# Designing a nanobody against a PadR family regulator

Our target is a PadR family transcriptional regulator from the Terrabacteria group.

Target sequence: MISSDGIRGYNDVIILSVLSEGDSYGYAISKRIREVTEELYVIKETTLYSAFNRLEKNGLIQPYPGEVTHGKKRTYYRITEVGKTFLTDKRLEWQQTKEVVNRFMKEG

Starting nanobody, numbered sequentially along the chain: QVQLVESGGGLVQPGGSLRLSCAASGFTFDSSRVAFSGWFRQAPGQGLEAVAAIFRFSGRIYYADSVKGRFTISRDNSKNTLYLQMNSLRAEDTAVYYCAAYYSDEGSPFPVETYWGQGTLVTVSS

Co-folded model of the target and the binder:
Amino acid sequence: MISSDGIRGYNDVIILSVLSEGDSYGYAISKRIREVTEELYVIKETTLYSAFNRLEKNGLIQPYPGEVTHGKKRTYYRITEVGKTFLTDKRLEWQQTKEVVNRFMKEG
Amino acid sequence: QVQLVESGGGLVQPGGSLRLSCAASGFTFDSSRVAFSGWFRQAPGQGLEAVAAIFRFSGRIYYADSVKGRFTISRDNSKNTLYLQMNSLRAEDTAVYYCAAYYSDEGSPFPVETYWGQGTLVTVSS
């Protein structure tokens, strides 16, 4: 399991990546992160909802009320068009970051 | 000290044009720490809507569907100023327009901070 310090700064783009697959809600997003990473990363609830607040404030995701389940409303999130553009830009930046770091860290 | 100061708002008839300016101090728009900069707007009783943005790494430009073909975002790095040229204005463009810069500390994409201007009112009315 990767440490929270080792993943810090990536939670926003991880969450946006999950939402780029389709609208979702907190528990499902957390479950998807576990599935994609084969349990290498289990995001804490407080971290997840802190990221939601930040992403919403910056216009990168938009909440909306979902289906009422067991008497409780479930908040769904969708990635916005500006959020998709941000994610694309960060993915391009990541490829360059990998290129640079790999010249020093690559074993093969 | 970081500041964003918008200007250029006002009253204009439908079909008219305005150019908004946003002068930055305390940072530069072309800094590697600015992930994107752009314009947001808020109509009375509504949430913020992203209008247009320039993304640092790719240079990609985002426009809301409602403004494509009518609005143009641009930046003059020598004046450290962001612009929004608004043509063919419509009543639904009436809003307070905010300049914003999405800023991160060097070497860390997190935490991220958005700097906001005070806003400039655009009213489109007959």

Every structure and binding outcome here is a computed prediction, and none is measured.

## Step 1: S58G

We begin in the binder's CDR2 with S58G. Ser58 hydrogen-bonds to the target's Asp89 through both backbone and side chain.

Under this mutation, the interface is predicted to weaken, so the starting design remains the current lead. No reliable pose emerges, but glycine removes the hydroxyl and frees the backbone, and either could loosen the hold on Asp89.

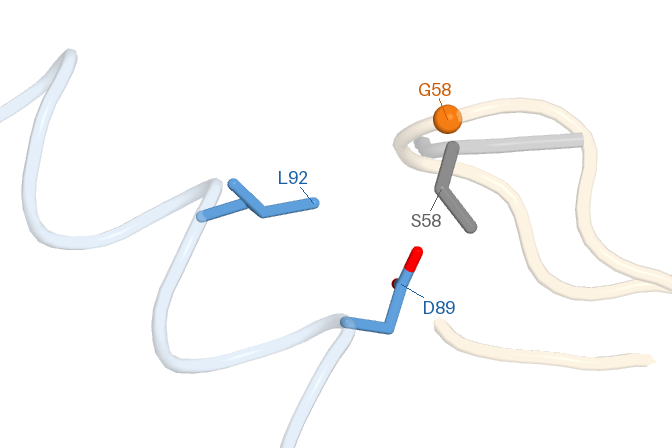
S58G, with the old side chain gray, the new residue orange, and the target's Asp89 and Leu92 blue. These views use one predicted model apiece and draw its polar contacts as dashes; the text goes by what most predictions agree on, which may be fewer bonds.

## Step 2: F57L+P109G

Next comes a pair, F57L+P109G. Phe57 lies against the target's Leu92, Glu93 and Gln96, its backbone bonded to Asp89, while Pro109 in CDR3 touches the target's Gly9.

In the predictions, the pair appears to compromise binding. The binder cannot be placed with confidence, so we can't separate a lost aromatic ring from a floppier loop.

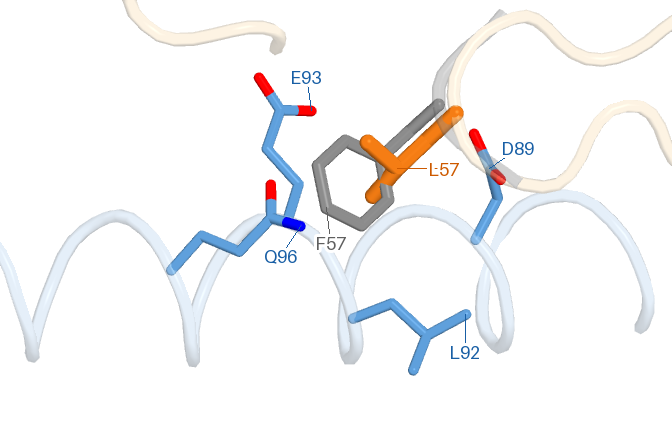
F57L beside the target's Asp89, Leu92, Glu93 and Gln96.

## Step 3: R60K

R60K swaps one positive side chain for another, where Arg60 rests on the target's Thr85 and Thr88.

We would expect unaltered binding, and arginine stays. Lysine keeps only Thr85, which suggests that reaching Thr88 matters little.

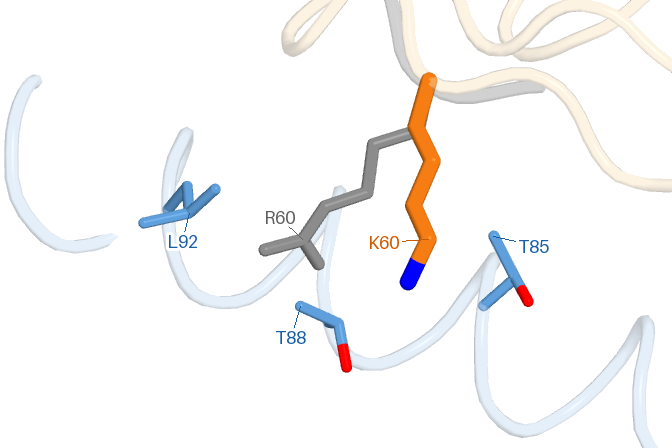
R60K near the target's Thr85, Thr88 and Leu92.

## Step 4: P109F

Now consider P109F, which puts an aromatic ring where proline touches just the target's Gly9.

The predicted hold is tighter, and this becomes the current lead. Phe109 reaches the target's Tyr10, Lys90, Glu93 and Trp94, and the binder's Ser108 gains hydrogen bonds to Lys90 and Glu93. The ring probably covers aromatic and aliphatic surface that proline leaves bare.

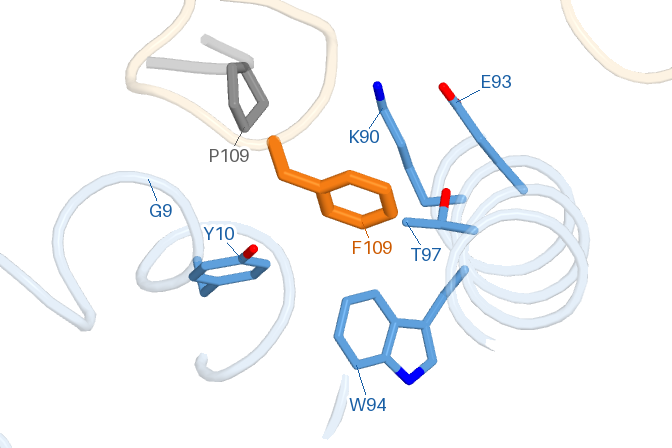
P109F among the target's Gly9, Tyr10, Lys90, Glu93 and Trp94.

## Step 5: F110Y

Next door, F110Y adds a hydroxyl to a ring that sits against the target's Gly9.

Versus the current lead, it is modelled to bind about equally well, and we leave it behind. Tyrosine also touches the target's Arg8, apparently to little benefit.

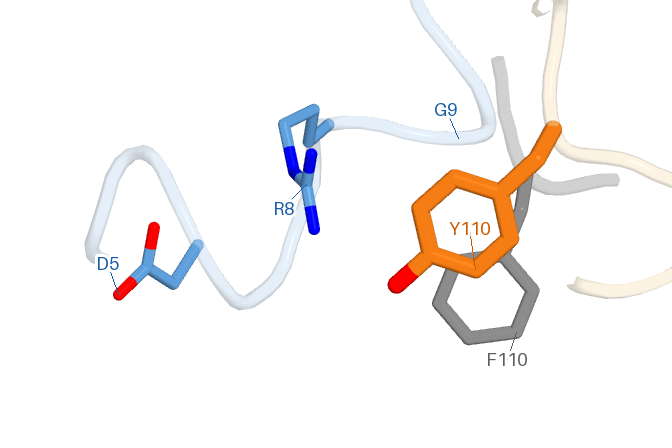
F110Y near the target's Asp5, Arg8 and Gly9.

## Step 6: F110T+P111I

F110T+P111I changes two neighbours. In the current lead, both touch the target's Gly9, and Pro111 also meets its Arg8.

This binder is predicted to be tighter, and we carry both mutations forward. Thr110 hydrogen-bonds to the Gly9 backbone and leans on the target's Arg54, while Ile111 meets its Asn58 and Phe86. Contacts shift elsewhere too: the binder's Phe36 takes over the target's Val82 from Ala50 and Phe55, and the binder's Tyr102 loses a hydrogen bond to the target's Asp12. The loop may be better seated, but neither mutation can claim the credit alone.

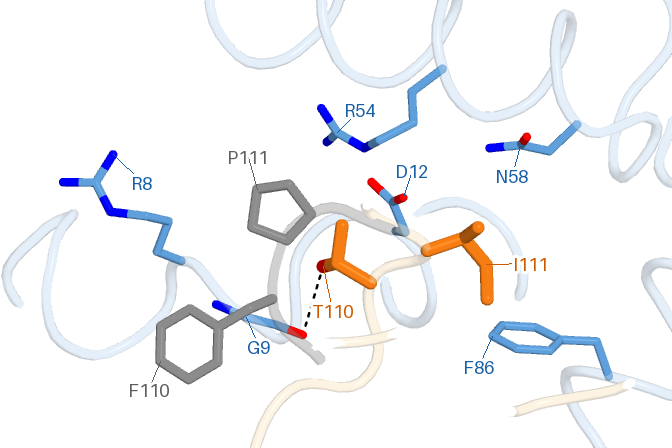
F110T+P111I, with the old binder laid onto the new pose, near the target's Gly9, Arg54, Asn58 and Phe86.

## Step 7: Y62S+F109Q

Y62S+F109Q trades two rings for polar side chains. Tyr62 covers the target's Glu81 and Val82. Phe109 now contacts the target's Tyr10, Val13, Lys90, Glu93 and Trp94, with a backbone-to-backbone hydrogen bond to Gly9.

Under this pair, the modelled interface becomes far weaker. Ser62 hydrogen-bonds to the target's Glu81 backbone and Thr85, but Gln109 lets go of Lys90, Glu93 and Trp94. The new bonds seemingly can't repay the lost aromatic packing, though we can't divide the blame.

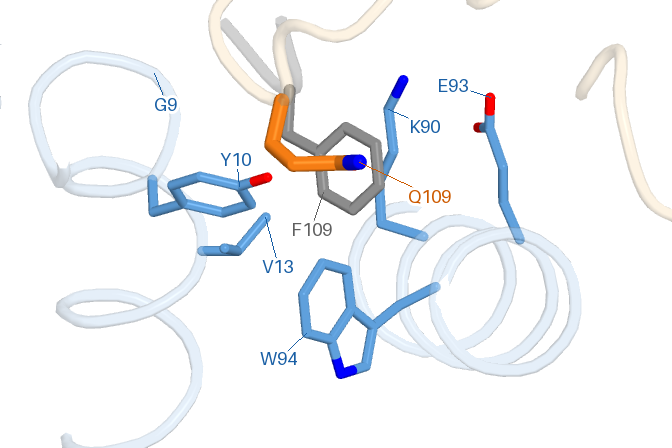
F109Q among the target's Tyr10, Val13, Lys90, Glu93 and Trp94.

## Step 8: F57H

What about F57H? Here phenylalanine lies across the target's Leu92, Glu93 and Gln96, with its backbone bonded to Asp89.

The mutation appears to compromise predicted binding severely. Histidine keeps those packing partners and hydrogen-bonds to Gln96, but loses the Asp89 bond. A smaller, more polar ring probably covers this surface less well and costs more to pull out of water.

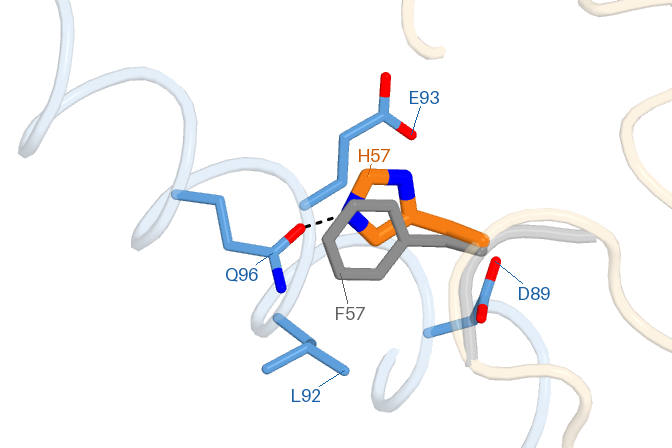
F57H beside the target's Asp89, Leu92, Glu93 and Gln96.

## Step 9: F36L

F36L takes us to CDR1, where Phe36 sits on a hydrophobic patch formed by the target's Leu60, Val82 and Phe86.

Given this mutation, we would expect greatly diminished binding. Leucine only grazes Phe86, and the binder's Arg60 slips off the target's Thr85. Being hydrophobic seems insufficient without the ring's reach and breadth.

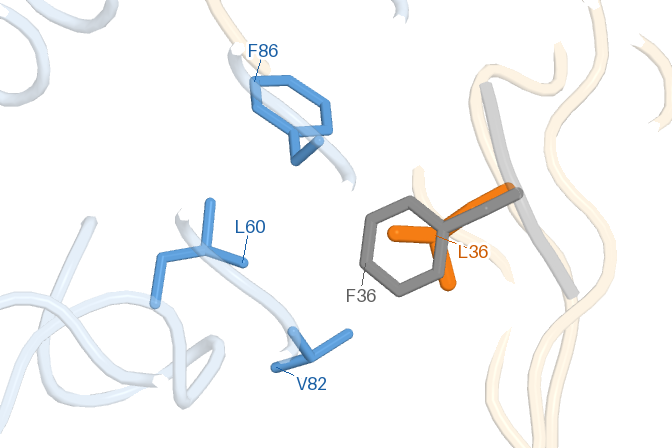
F36L facing the target's Leu60, Val82 and Phe86.

## Step 10: F109W

F109W enlarges the ring lodged among the target's Tyr10, Val13, Lys90, Glu93 and Trp94.

The computed hold is looser. Tryptophan touches all those residues, but the backbone hydrogen bond to the target's Gly9 is gone. Perhaps the extra bulk nudges the loop out of position.

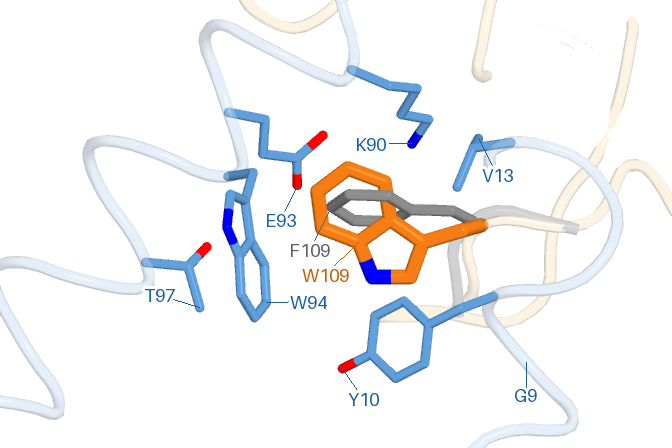
F109W among the target's Gly9, Tyr10, Val13 and Trp94.

## Step 11: S104L

S104L changes a CDR3 serine that has no consistent contact with the target.

Versus the current lead, it is predicted to bind far better, and it takes over. Leu104 settles on the target's Phe86, as does the binder's Ala35. Burying that ring more fully likely outweighs the losses, which include the hydrogen bonds from the binder's Phe57 and Thr110 to the target's Asp89 and Gly9, respectively.

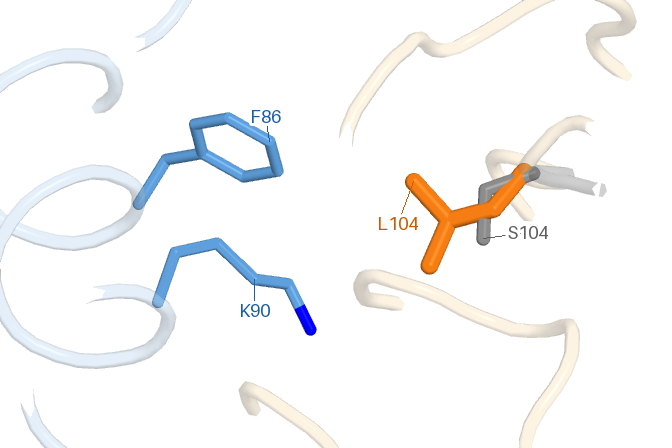
S104L near the target's Phe86 and Lys90.

## Step 12: F57Y

F57Y adds a hydroxyl to the ring lying over the target's Leu92, Glu93 and Gln96.

Predicted binding is on par with the current lead, so phenylalanine stays. Tyrosine preserves the packing and, like histidine, hydrogen-bonds to Gln96. Comparing the two suggests that the six-membered ring matters more than that bond.

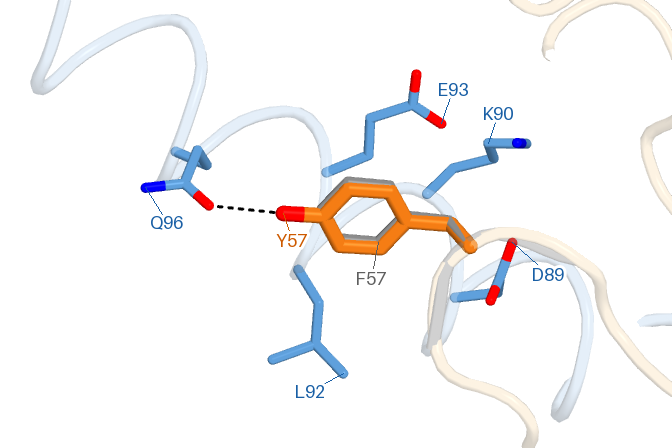
F57Y beside the target's Leu92, Glu93 and Gln96.

## Step 13: F55H+G59A

Staying in CDR2, we have F55H+G59A. Phe55 presses against the target's Thr85, Phe86 and Asp89, while Gly59 just brushes Asp89.

Under these mutations, the predicted interface becomes much weaker. Yet His55 keeps its neighbours and adds a hydrogen bond to Thr85, and Ala59 still brushes Asp89. The contacts don't explain the drop; burying a polar ring or constraining a glycine turn might.

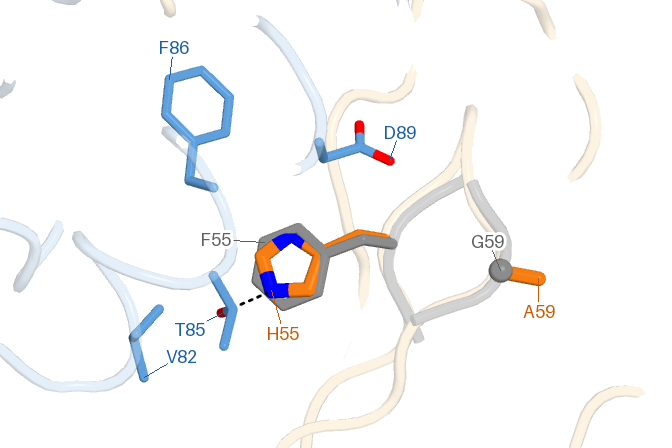
F55H+G59A near the target's Val82, Thr85, Phe86 and Asp89.

## Step 14: F109R

F109R brings a positive charge to where phenylalanine meets the target's Tyr10, Val13, Lys90, Glu93 and Trp94.

It appears to cut modelled binding sharply. Arginine touches only the target's Gly9 and Tyr10, forming no salt bridge with Glu93, and the binder's Ala35 and Leu104 come off the target's Phe86. A poor fit here seems to unsettle the neighbouring patch too.

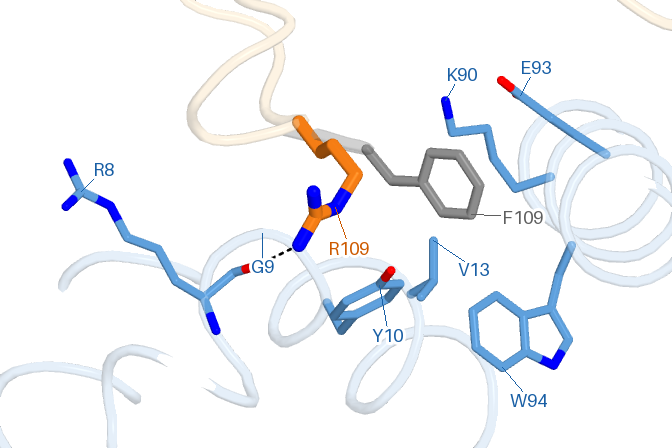
F109R among the target's Gly9, Tyr10, Lys90, Glu93 and Trp94.

## Step 15: A35V+F109M

A35V+F109M keeps both positions hydrophobic. Ala35 touches the target's Phe86, and Phe109 occupies its site beside the target's Tyr10, Glu93 and Trp94.

We would expect much diminished binding. Methionine retains most of the ring's contacts but misses Glu93, Val35 only skims the target's Phe86 and Lys90, and the binder's Leu104 loses Phe86. Valine may crowd that patch, methionine may lack the necessary flat face, or both.

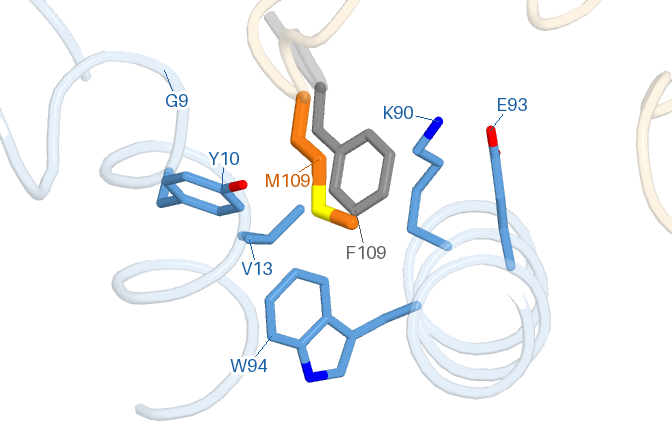
F109M among the target's Tyr10, Val13, Lys90, Glu93 and Trp94.

## Step 16: Y102F

Y102F removes the hydroxyl from a CDR3 tyrosine resting against the target's Asn58.

The predicted hold is neither tighter nor looser, and tyrosine stays. Phenylalanine makes the same contact, so the hydroxyl looks dispensable.

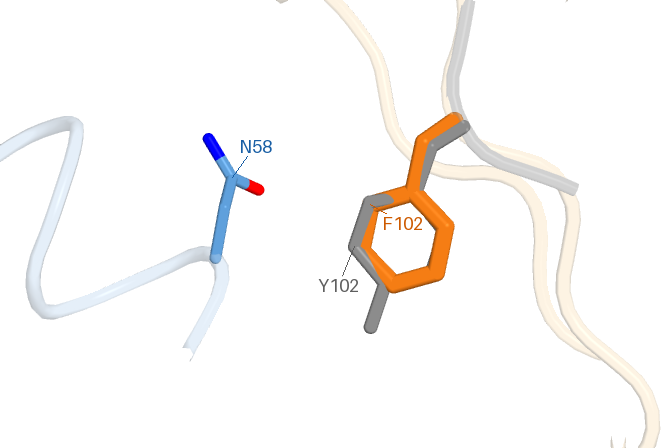
Y102F beside the target's Asn58.

## Step 17: F57P

F57P puts proline in place of the ring spanning the target's Leu92, Glu93 and Gln96.

Versus the current lead, it is computed to bind worse. Proline makes only glancing contact with the target's Asp89, Lys90 and Glu93, and the binder's Phe55 loses Asp89. Lost packing and a constrained backbone are both plausible causes.

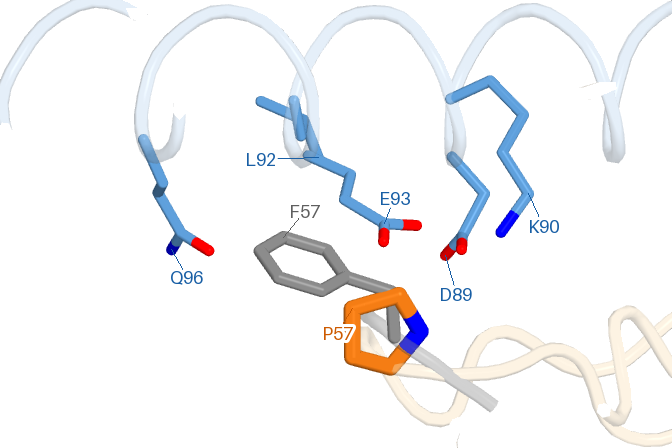
F57P near the target's Asp89, Lys90, Leu92, Glu93 and Gln96.

## Step 18: F55N+F109H

F55N+F109H changes two phenylalanines, one on the target's Thr85, Phe86 and Asp89, the other beside its Tyr10 and Trp94.

This binder is predicted to be far looser than the current lead. There is no trustworthy pose to inspect. Added polarity at either site could be responsible.

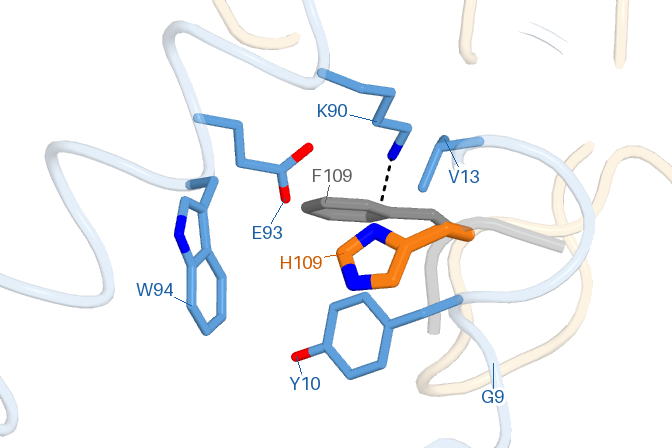
F109H among the target's Tyr10, Val13, Lys90, Glu93 and Trp94.

## What this target wants

The best design carries S104L+P109F+F110T+P111I. Its interface is confidently modelled, and its predicted binding is far better than the starting nanobody's.

Final sequence: QVQLVESGGGLVQPGGSLRLSCAASGFTFDSSRVAFSGWFRQAPGQGLEAVAAIFRFSGRIYYADSVKGRFTISRDNSKNTLYLQMNSLRAEDTAVYYCAAYYLDEGSFTIVETYWGQGTLVTVSS

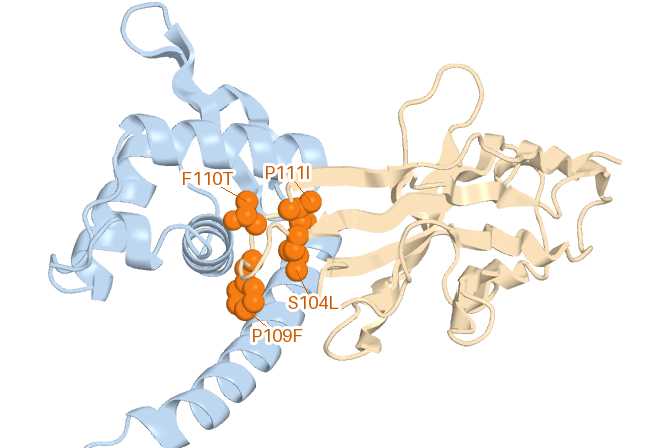
The final complex, with the target pale blue, the binder pale orange, and side chains that differ from the start as orange spheres.

So what do the predictions favor? First, hydrophobic cover around the target's Phe86, supplied by the binder's Phe36, Phe55, Leu104 and Ile111, with little Ala35 alongside. Second, phenylalanine at binder position 109, beside the target's Tyr10 and Trp94 and backbone-bonded to its Gly9. Third, phenylalanine or tyrosine at binder position 57, with Ser58 hydrogen-bonding to the target's Asp89. Conservative swaps at binder positions 60, 102 and 110 make little difference.

The predictions discourage shrinking Phe36, putting a bulkier or charged residue at 109, and trading the key rings for polar side chains. Against this target, an extra hydrogen bond appears to be a poor substitute for a well-fitted hydrophobic side chain.